Client: The target is a putative sensory transduction regulator from Paracoccus homiensis, possibly only one domain of it, and the binder is a nanobody.
Target sequence: MRSIVASLCLASLTAFGAAAQVPGDADVIEILMQERGFAVQRSIDQFGDPQIRSQIDGTRFSIYFYECAPGPCGSIQFVALFDGQPPPDPRRLNSWNRDFRFAKTYADRSGDVVVEMDVSLTDDGIGRNNFYDILDRWRVTLAEFRRYHNR
Starting nanobody: QVQLVESGGGLVQAGGSLRLSCAASGATLSDYVMTWFRQAPGKEREFVAAVYWSSGSTTYLPSVKGRFTISRDNAKNTVYLQMSSLKPEDTAVYYCGGIKSKRRKWLGDMDYWGQGTQVTVSS
How does the starting design sit, and how solid is the evidence?

Consultant: No binding has been measured; every structure and every outcome here is the output of a structure prediction model. Numbering runs sequentially along each chain. In the predicted pose, the nanobody lies against several strands of the target and the loops beside them, with CDR3 doing most of the work. The binder's Lys105 forms salt bridges with the target's Asp45 and Asp49, while its Trp106 rests on a largely greasy patch that includes the target's Tyr64, Val79, Leu81 and Val114. The binder's Arg104 pairs with the target's Glu116 but also lies near the target's Lys104, a like charge. In CDR2, Tyr52 hydrogen-bonds to the target's Asp49, and Thr59 to the backbone of the target's Phe47. This is the first parent.

Client: Take three changes together: leucine in place of Ala50, lysine in place of Tyr52, both in CDR2, and isoleucine in place of Arg103 in CDR3.

Consultant: This design underperforms the parent in silico, so the parent stays. Tyr52 had contacts with the target's Asp49 and Glu67, Ala50 only grazed the target's Phe47, and Arg103 sat near the target's Arg109, a like charge. The model cannot place the new design reliably, so there are no new contacts to read, and the drop can't be pinned on any one change.

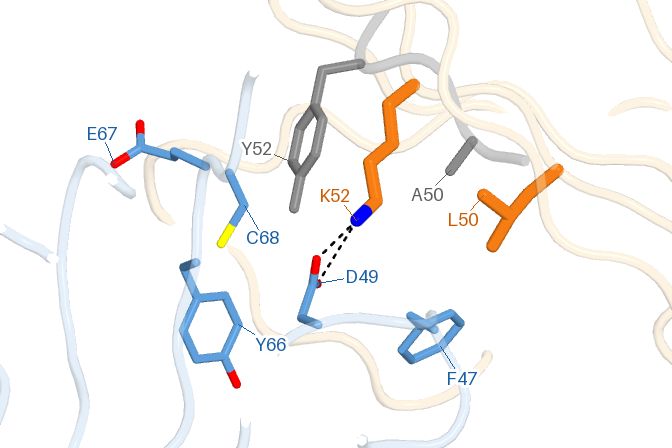
Lysine in place of Tyr52 and leucine in place of Ala50, with the old side chains in gray, the new ones in orange and the target's Phe47, Asp49, Tyr66, Glu67 and Cys68 in blue. In every panel, a dashed line is a polar contact in that particular model; some don't hold up in repeat predictions, and the text doesn't count them.

Client: Next, three changes in CDR3: proline in place of Lys105, proline in place of Trp106, and isoleucine in place of Met110.

Consultant: Predicted affinity decreases, and the parent is kept. The first two changes remove the salt bridges to the target's Asp45 and Asp49 and the aromatic ring on the greasy patch; Met110 had touched the target's Phe47. Proline offers neither a charge nor an aromatic ring, which probably hurts, though the three changes are not separated and the new pose is unreliable.

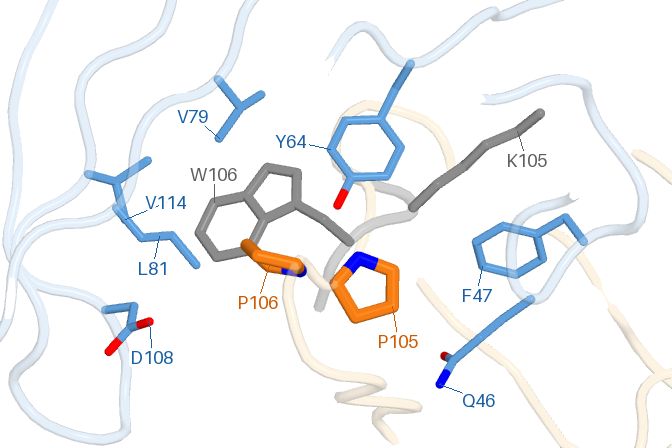
Proline in place of Trp106 and of Lys105, near the target's Gln46, Phe47, Tyr64, Val79, Leu81, Asp108 and Val114.

Client: What about serine in place of Thr35 in CDR1, tryptophan in place of Tyr52 in CDR2, and asparagine in place of Lys105 in CDR3?

Consultant: The calculation disfavors this combination, and the parent stands. Thr35 made only marginal contact with the target's Phe47, so little was at stake there. Lys105 held the two aspartates, and asparagine is neutral, so losing that charge is a plausible cause. Tyr52 changes at the same time, however, and no dependable pose exists to settle the matter.

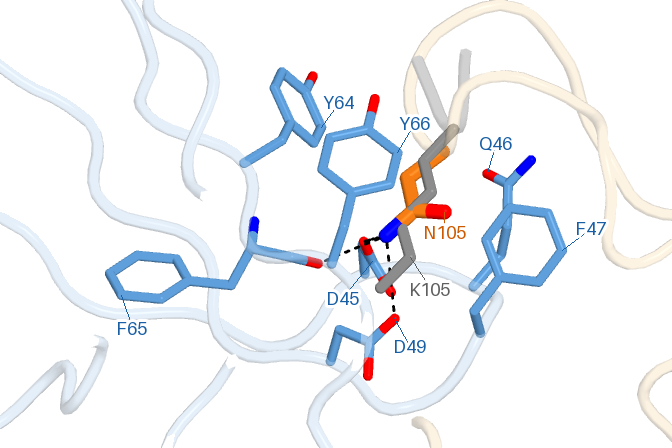
Asparagine in place of Lys105, near the target's Asp45, Gln46, Phe47, Asp49, Tyr64, Phe65 and Tyr66.

Client: Consider tyrosine in place of Thr58 in CDR2, with leucine in place of Ile99 and threonine in place of Arg104, both in CDR3.

Consultant: Together they outperform the parent in silico, and this design becomes the new parent. Thr58 had no steady contact; Tyr58 lies against the target's Ala69 and Pro70 and shares a backbone-to-backbone hydrogen bond with Ala69. Arg104 gives up its salt bridge to the target's Glu116, but also its closeness to the target's Lys104, and Thr104 hydrogen-bonds to the target's Gln77 instead. Leu99 loses the contact Ile99 had with the target's Phe47. The added tyrosine contact may help, but the gain belongs to the set, not to any single change.

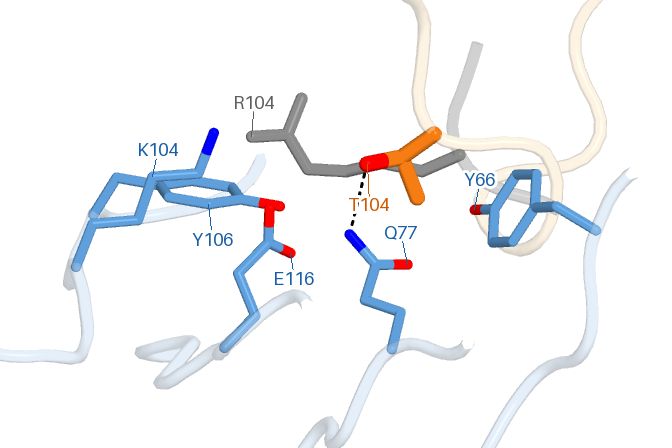
Threonine in place of Arg104, near the target's Tyr66, Gln77, Lys104, Tyr106 and Glu116.

Client: Now a single change in CDR2: valine in place of Thr59.

Consultant: It underperforms by a wide margin, so the parent is unchanged. In this parent, Thr59 hydrogen-bonds to the target's Asp49 and rests against it. Valine is close to threonine in size but has no hydroxyl, so the likeliest loss is that polar contact. The new pose is too uncertain to confirm it.

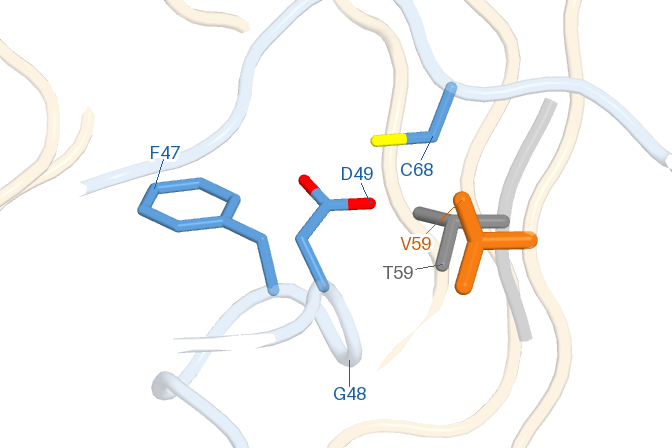
Valine in place of Thr59, near the target's Phe47, Gly48, Asp49 and Cys68.

Client: And tyrosine in place of Trp106, alone, in the middle of CDR3?

Consultant: Predicted affinity increases, and Tyr106 is carried forward in the new parent. Trp106 covered the target's Tyr64, Val79, Leu81 and Val114 and hydrogen-bonded to the target's Gln77. Tyr106 still covers Val79, Leu81 and Val114, and it now touches and hydrogen-bonds to the target's Asp108. Tyrosine probably suits this spot because it is both aromatic and polar, matching a greasy patch with an acid at its edge. Nearby, the binder's Thr104 also gains a hydrogen bond to the target's Glu116.

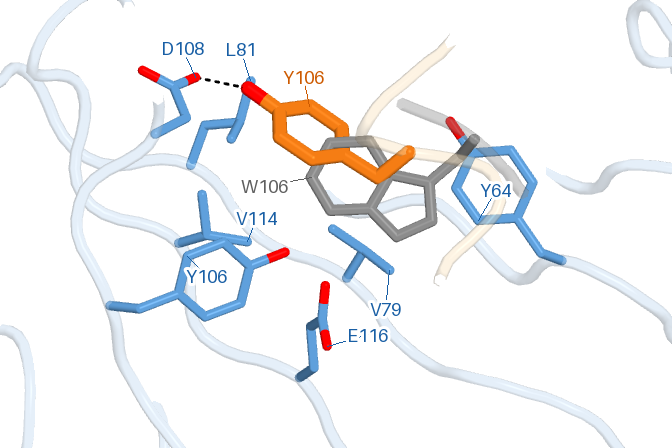
Tyrosine in place of Trp106, near the target's Tyr64, Val79, Leu81, Tyr106, Asp108, Val114 and Glu116.

Client: Try phenylalanine in place of Tyr32 in CDR1, arginine in place of Ser57 in CDR2, and lysine in place of Thr104 in CDR3.

Consultant: This one is strongly disfavored by the calculation, and the parent remains. Tyr32 had no steady contact with the target. Ser57 touched the target's Glu67 and hydrogen-bonded to the backbone of its Ala69, while Thr104 hydrogen-bonded to Gln77 and Glu116. One suspicion is that Lys104 brings a positive charge back toward the target's own Lys104, but three changes at once and an unreliable pose leave that open.

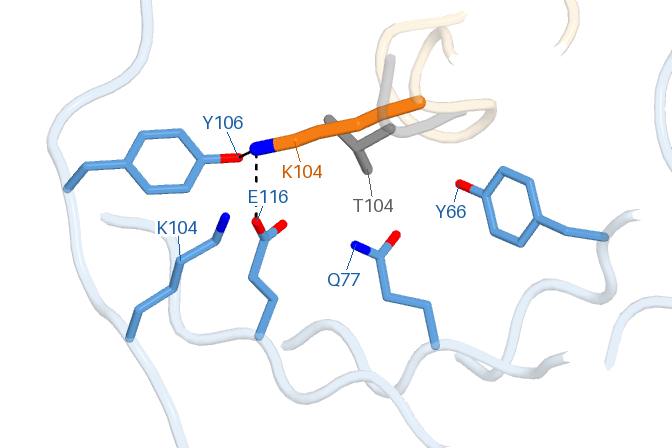
Lysine in place of Thr104, near the target's Tyr66, Gln77, Lys104, Tyr106 and Glu116.

Client: Then arginine in place of Tyr52 and histidine in place of Ser57, both in CDR2, plus valine in place of Gly108 in CDR3.

Consultant: Predicted affinity falls sharply, and the parent holds. Tyr52 rested on the target's Glu67, Ser57 had its contacts with Glu67 and Ala69, and the backbone of Gly108 hydrogen-bonded to the target's Gln46. With no trustworthy new pose, the contacts can't say which replacement does the damage.

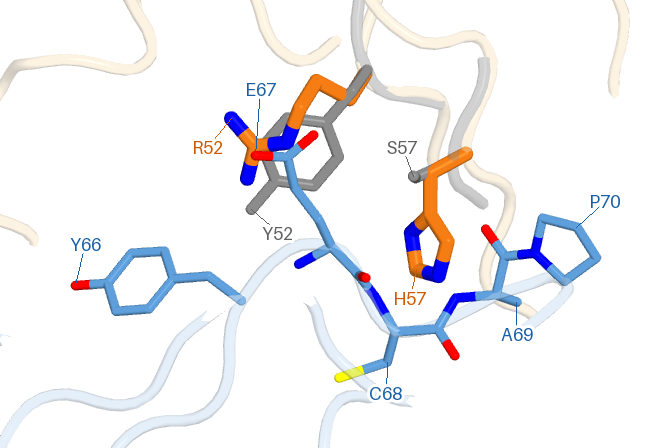
Histidine in place of Ser57 and arginine in place of Tyr52, laid onto the earlier design's pose, near the target's Tyr66, Glu67, Cys68, Ala69 and Pro70.

Client: What does lysine in place of Thr104 do on its own?

Consultant: It underperforms by a large margin, so Thr104 stays in the parent. The model does place this design: the binder's Lys104 forms a salt bridge with the target's Glu116 and a hydrogen bond to the target's Tyr106. It also sits close to the target's Lys104, and repulsion between the two positive charges may outweigh the new pairing. Next door, the binder's Tyr106 loses its hydrogen bond to the target's Asp108 and its contact with Leu81.

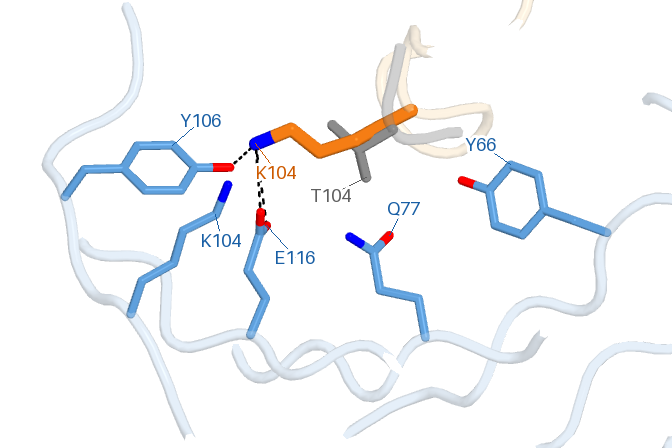
Lysine in place of Thr104 as a single change, near the target's Tyr66, Gln77, Lys104, Tyr106 and Glu116.

Client: Consider tryptophan in place of Tyr52 in CDR2, with leucine in place of Tyr106 and isoleucine in place of Leu107 in CDR3.

Consultant: The calculation disfavors it heavily, and the parent is kept. Tyr106 supplied both greasy contact and the hydrogen bond to the target's Asp108; leucine can supply only the first, a plausible part of the loss. Leu107 had only slight contact with the target's Tyr106 and Asp108. The change at Tyr52 is mixed in, and the pose is unreliable.

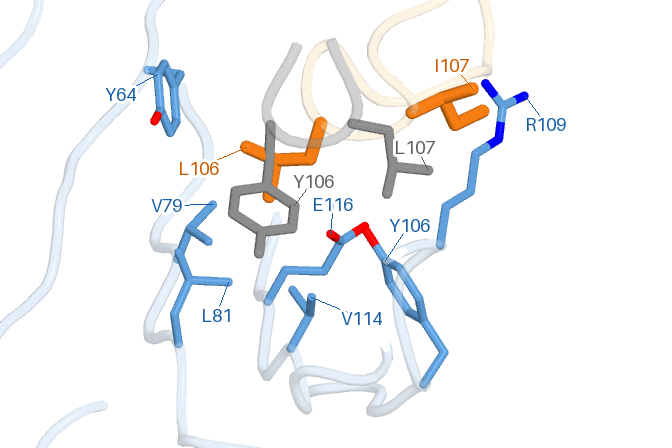
Leucine in place of Tyr106 and isoleucine in place of Leu107, near the target's Tyr64, Val79, Leu81, Tyr106, Arg109, Val114 and Glu116.

Client: Now arginine in place of Ser57 in CDR2, alone.

Consultant: It underperforms the parent in silico, so Ser57 stays. On paper Arg57 looks attractive: it forms a salt bridge with the target's Asp49 and a hydrogen bond to the backbone of Cys68. Yet the binder's Tyr52 and Ser55 lose their contacts with the target's Glu67, and Tyr58 loses its backbone hydrogen bond to Ala69. Perhaps the much larger side chain disturbs its neighbors.

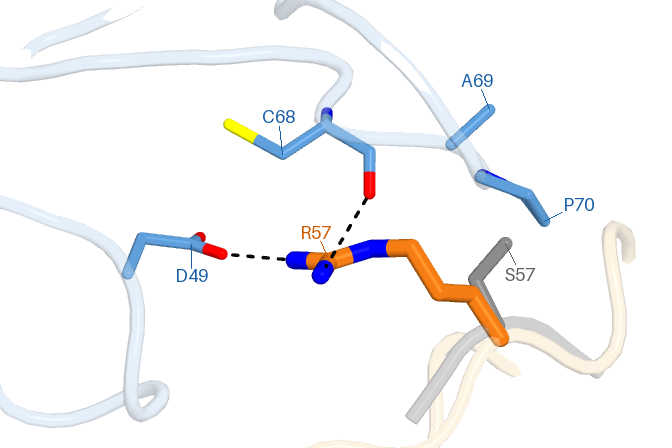
Arginine in place of Ser57, with the old binder laid onto the new pose, near the target's Asp49, Cys68, Ala69 and Pro70.

Client: And valine in place of Leu99 in CDR3?

Consultant: This change outperforms the parent, and Val99 goes into the new one. The contacts don't explain why. Leu99 touched the target's Phe47, whereas Val99 has no steady contact, and hydrogen bonds from the binder's Thr104 to the target's Glu116 and from the Gly108 backbone to Gln46 disappear.

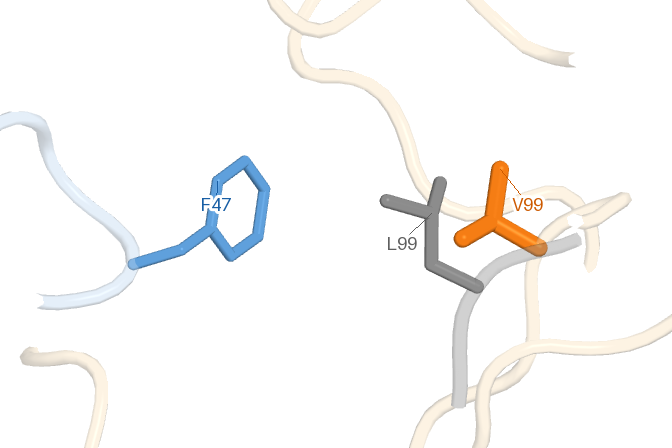
Valine in place of Leu99, near the target's Phe47.

Client: Combine arginine in place of Ser57, lysine in place of Thr104, and glutamate in place of Asp109.

Consultant: Predicted affinity drops a long way, and the parent stays. The whole binder shifts on the target. Arg57 again pairs with the target's Asp49, and the binder's Lys104 with Glu116, but that lysine is once more beside the target's Lys104, a likely cost. Glu109 barely reaches the target's Gln46 and Arg109. The shares of the three changes can't be separated.

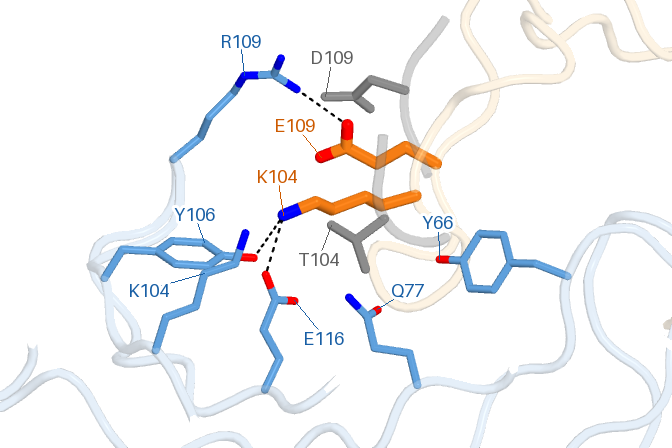
Lysine in place of Thr104 and glutamate in place of Asp109, near the target's Tyr66, Gln77, Lys104, Tyr106, Arg109 and Glu116.

Client: Suppose arginine replaces Ser57, lysine replaces Thr104, and arginine replaces Lys105.

Consultant: The design is strongly disfavored, and the parent is unchanged. Arg105 keeps the positive charge that Lys105 directs at the target's Asp45 and Asp49, so charge alone gives no reason to fault it. The other two changes may account for the loss, but without a reliable pose, arginine at 105 remains untested in its own right.

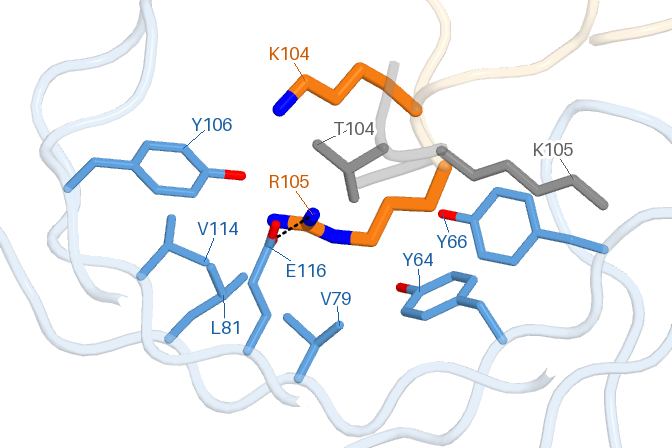
Arginine in place of Lys105 and lysine in place of Thr104, near the target's Tyr64, Tyr66, Val79, Leu81, Tyr106, Val114 and Glu116.

Client: With Val99 now in the parent, how does arginine in place of Ser57 fare alone?

Consultant: It falls far short of the parent, which keeps Ser57. This time Arg57 hydrogen-bonds to the backbone of the target's Glu67, Pro70 and Pro72, with no salt bridge to Asp49. The binder's Ser55 again loses its hydrogen bond to Glu67. More contacts for the arginine itself don't bring a better prediction, and its bulk remains the simplest suspect.

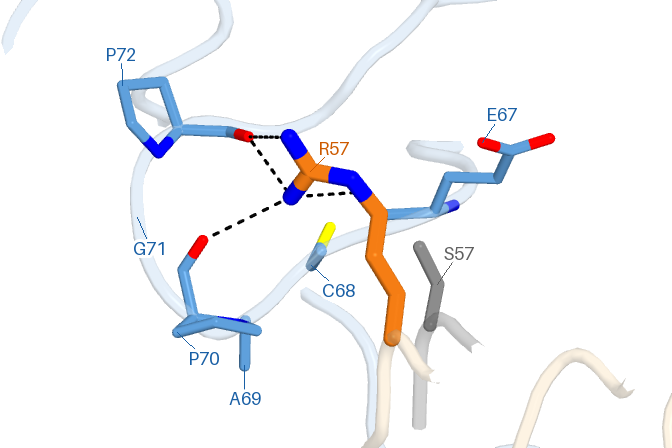
Arginine in place of Ser57 in the Val99 background, near the target's Glu67, Cys68, Ala69, Pro70, Gly71 and Pro72.

Client: And lysine in place of Thr104 alone, in that same parent?

Consultant: The calculation disfavors it by a large margin, so threonine remains. The binder's Lys104 gains a salt bridge to the target's Glu116 and a hydrogen bond to Tyr106, but gives up the one to Gln77. It also returns to the target's Lys104, so like-charge repulsion again fits the result.

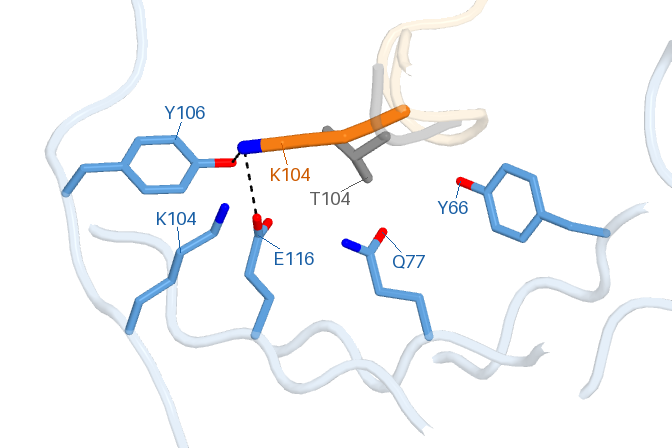
Lysine in place of Thr104 in the Val99 background, near the target's Tyr66, Gln77, Lys104, Tyr106 and Glu116.

Client: What about tyrosine in place of Lys105, as a single change?

Consultant: Predicted affinity decreases greatly, and Lys105 is retained. Tyr105 still touches the target's Phe47 and Tyr66, but the salt bridges to Asp45 and Asp49 are gone, as are the hydrogen bonds to Phe65 and Tyr66. An uncharged side chain probably can't satisfy two neighboring acids.

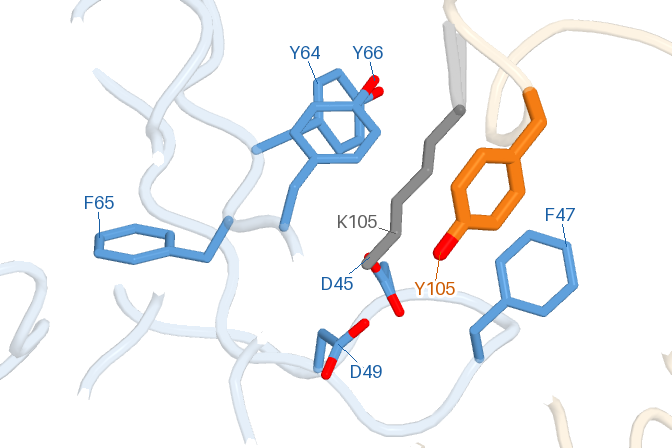
Tyrosine in place of Lys105, near the target's Asp45, Phe47, Asp49, Tyr64, Phe65 and Tyr66.

Client: And leucine in place of Thr59 in CDR2?

Consultant: It underperforms badly, and the parent keeps Thr59. Leu59 still rests against the target's Asp49 but can't hydrogen-bond to it, and a greasy side chain is a poor match for an acid. The binder's Ser55 and Ser57 also lose their contacts with the target's Glu67.

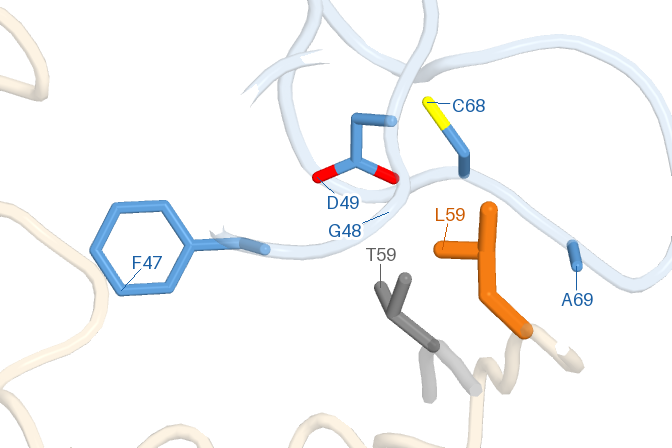
Leucine in place of Thr59, near the target's Phe47, Gly48, Asp49, Cys68 and Ala69.

Client: Which design is the overall best?

Consultant: The parent that took on Val99. It differs from the start by Tyr58, Val99, Thr104 and Tyr106, and it is predicted to be far better than the start, with moderate confidence in its interface.
Final design: QVQLVESGGGLVQAGGSLRLSCAASGATLSDYVMTWFRQAPGKEREFVAAVYWSSGSYTYLPSVKGRFTISRDNAKNTVYLQMSSLKPEDTAVYYCGGVKSKRTKYLGDMDYWGQGTQVTVSS

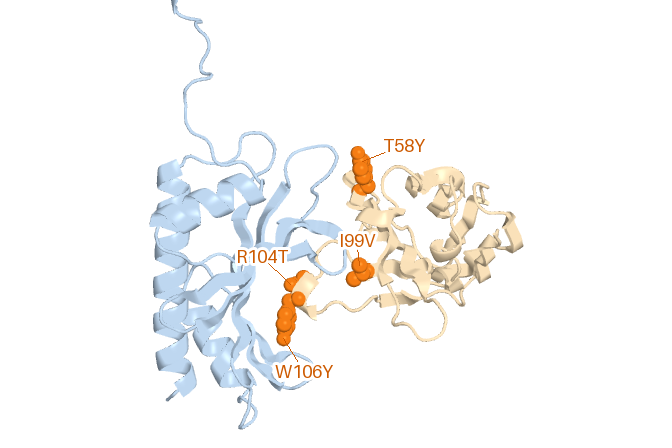
The whole final complex, with the target in pale blue, the binder in pale orange and the side chains that differ from the start as orange spheres.

Client: So what does this target want from a binder?

Consultant: The predictions favor a positive charge at binder position 105, facing the target's Asp45 and Asp49. Lysine does this well, and tyrosine alone loses heavily; arginine was never isolated. At 106 they favor an aromatic side chain with a polar end, since tyrosine beats tryptophan there, covering the greasy patch and reaching the target's Asp108.

At 104, a small polar threonine is preferred to lysine, which loses heavily alone in two parents. The advice is to avoid placing a positive charge by the target's Lys104, even when Glu116 offers a partner. At 59, threonine's hydroxyl appears to matter beside Asp49, as both valine and leucine fail in the model.

Position 57 favors small serine: arginine alone loses twice, despite making new contacts. Position 99 accepts valine over leucine, for reasons the contacts don't show. Tyr58 arrives with a winning set, so its own value is likely but unproven. Tyr52 is best left alone for now: every design that replaces it does worse, but always with other changes alongside.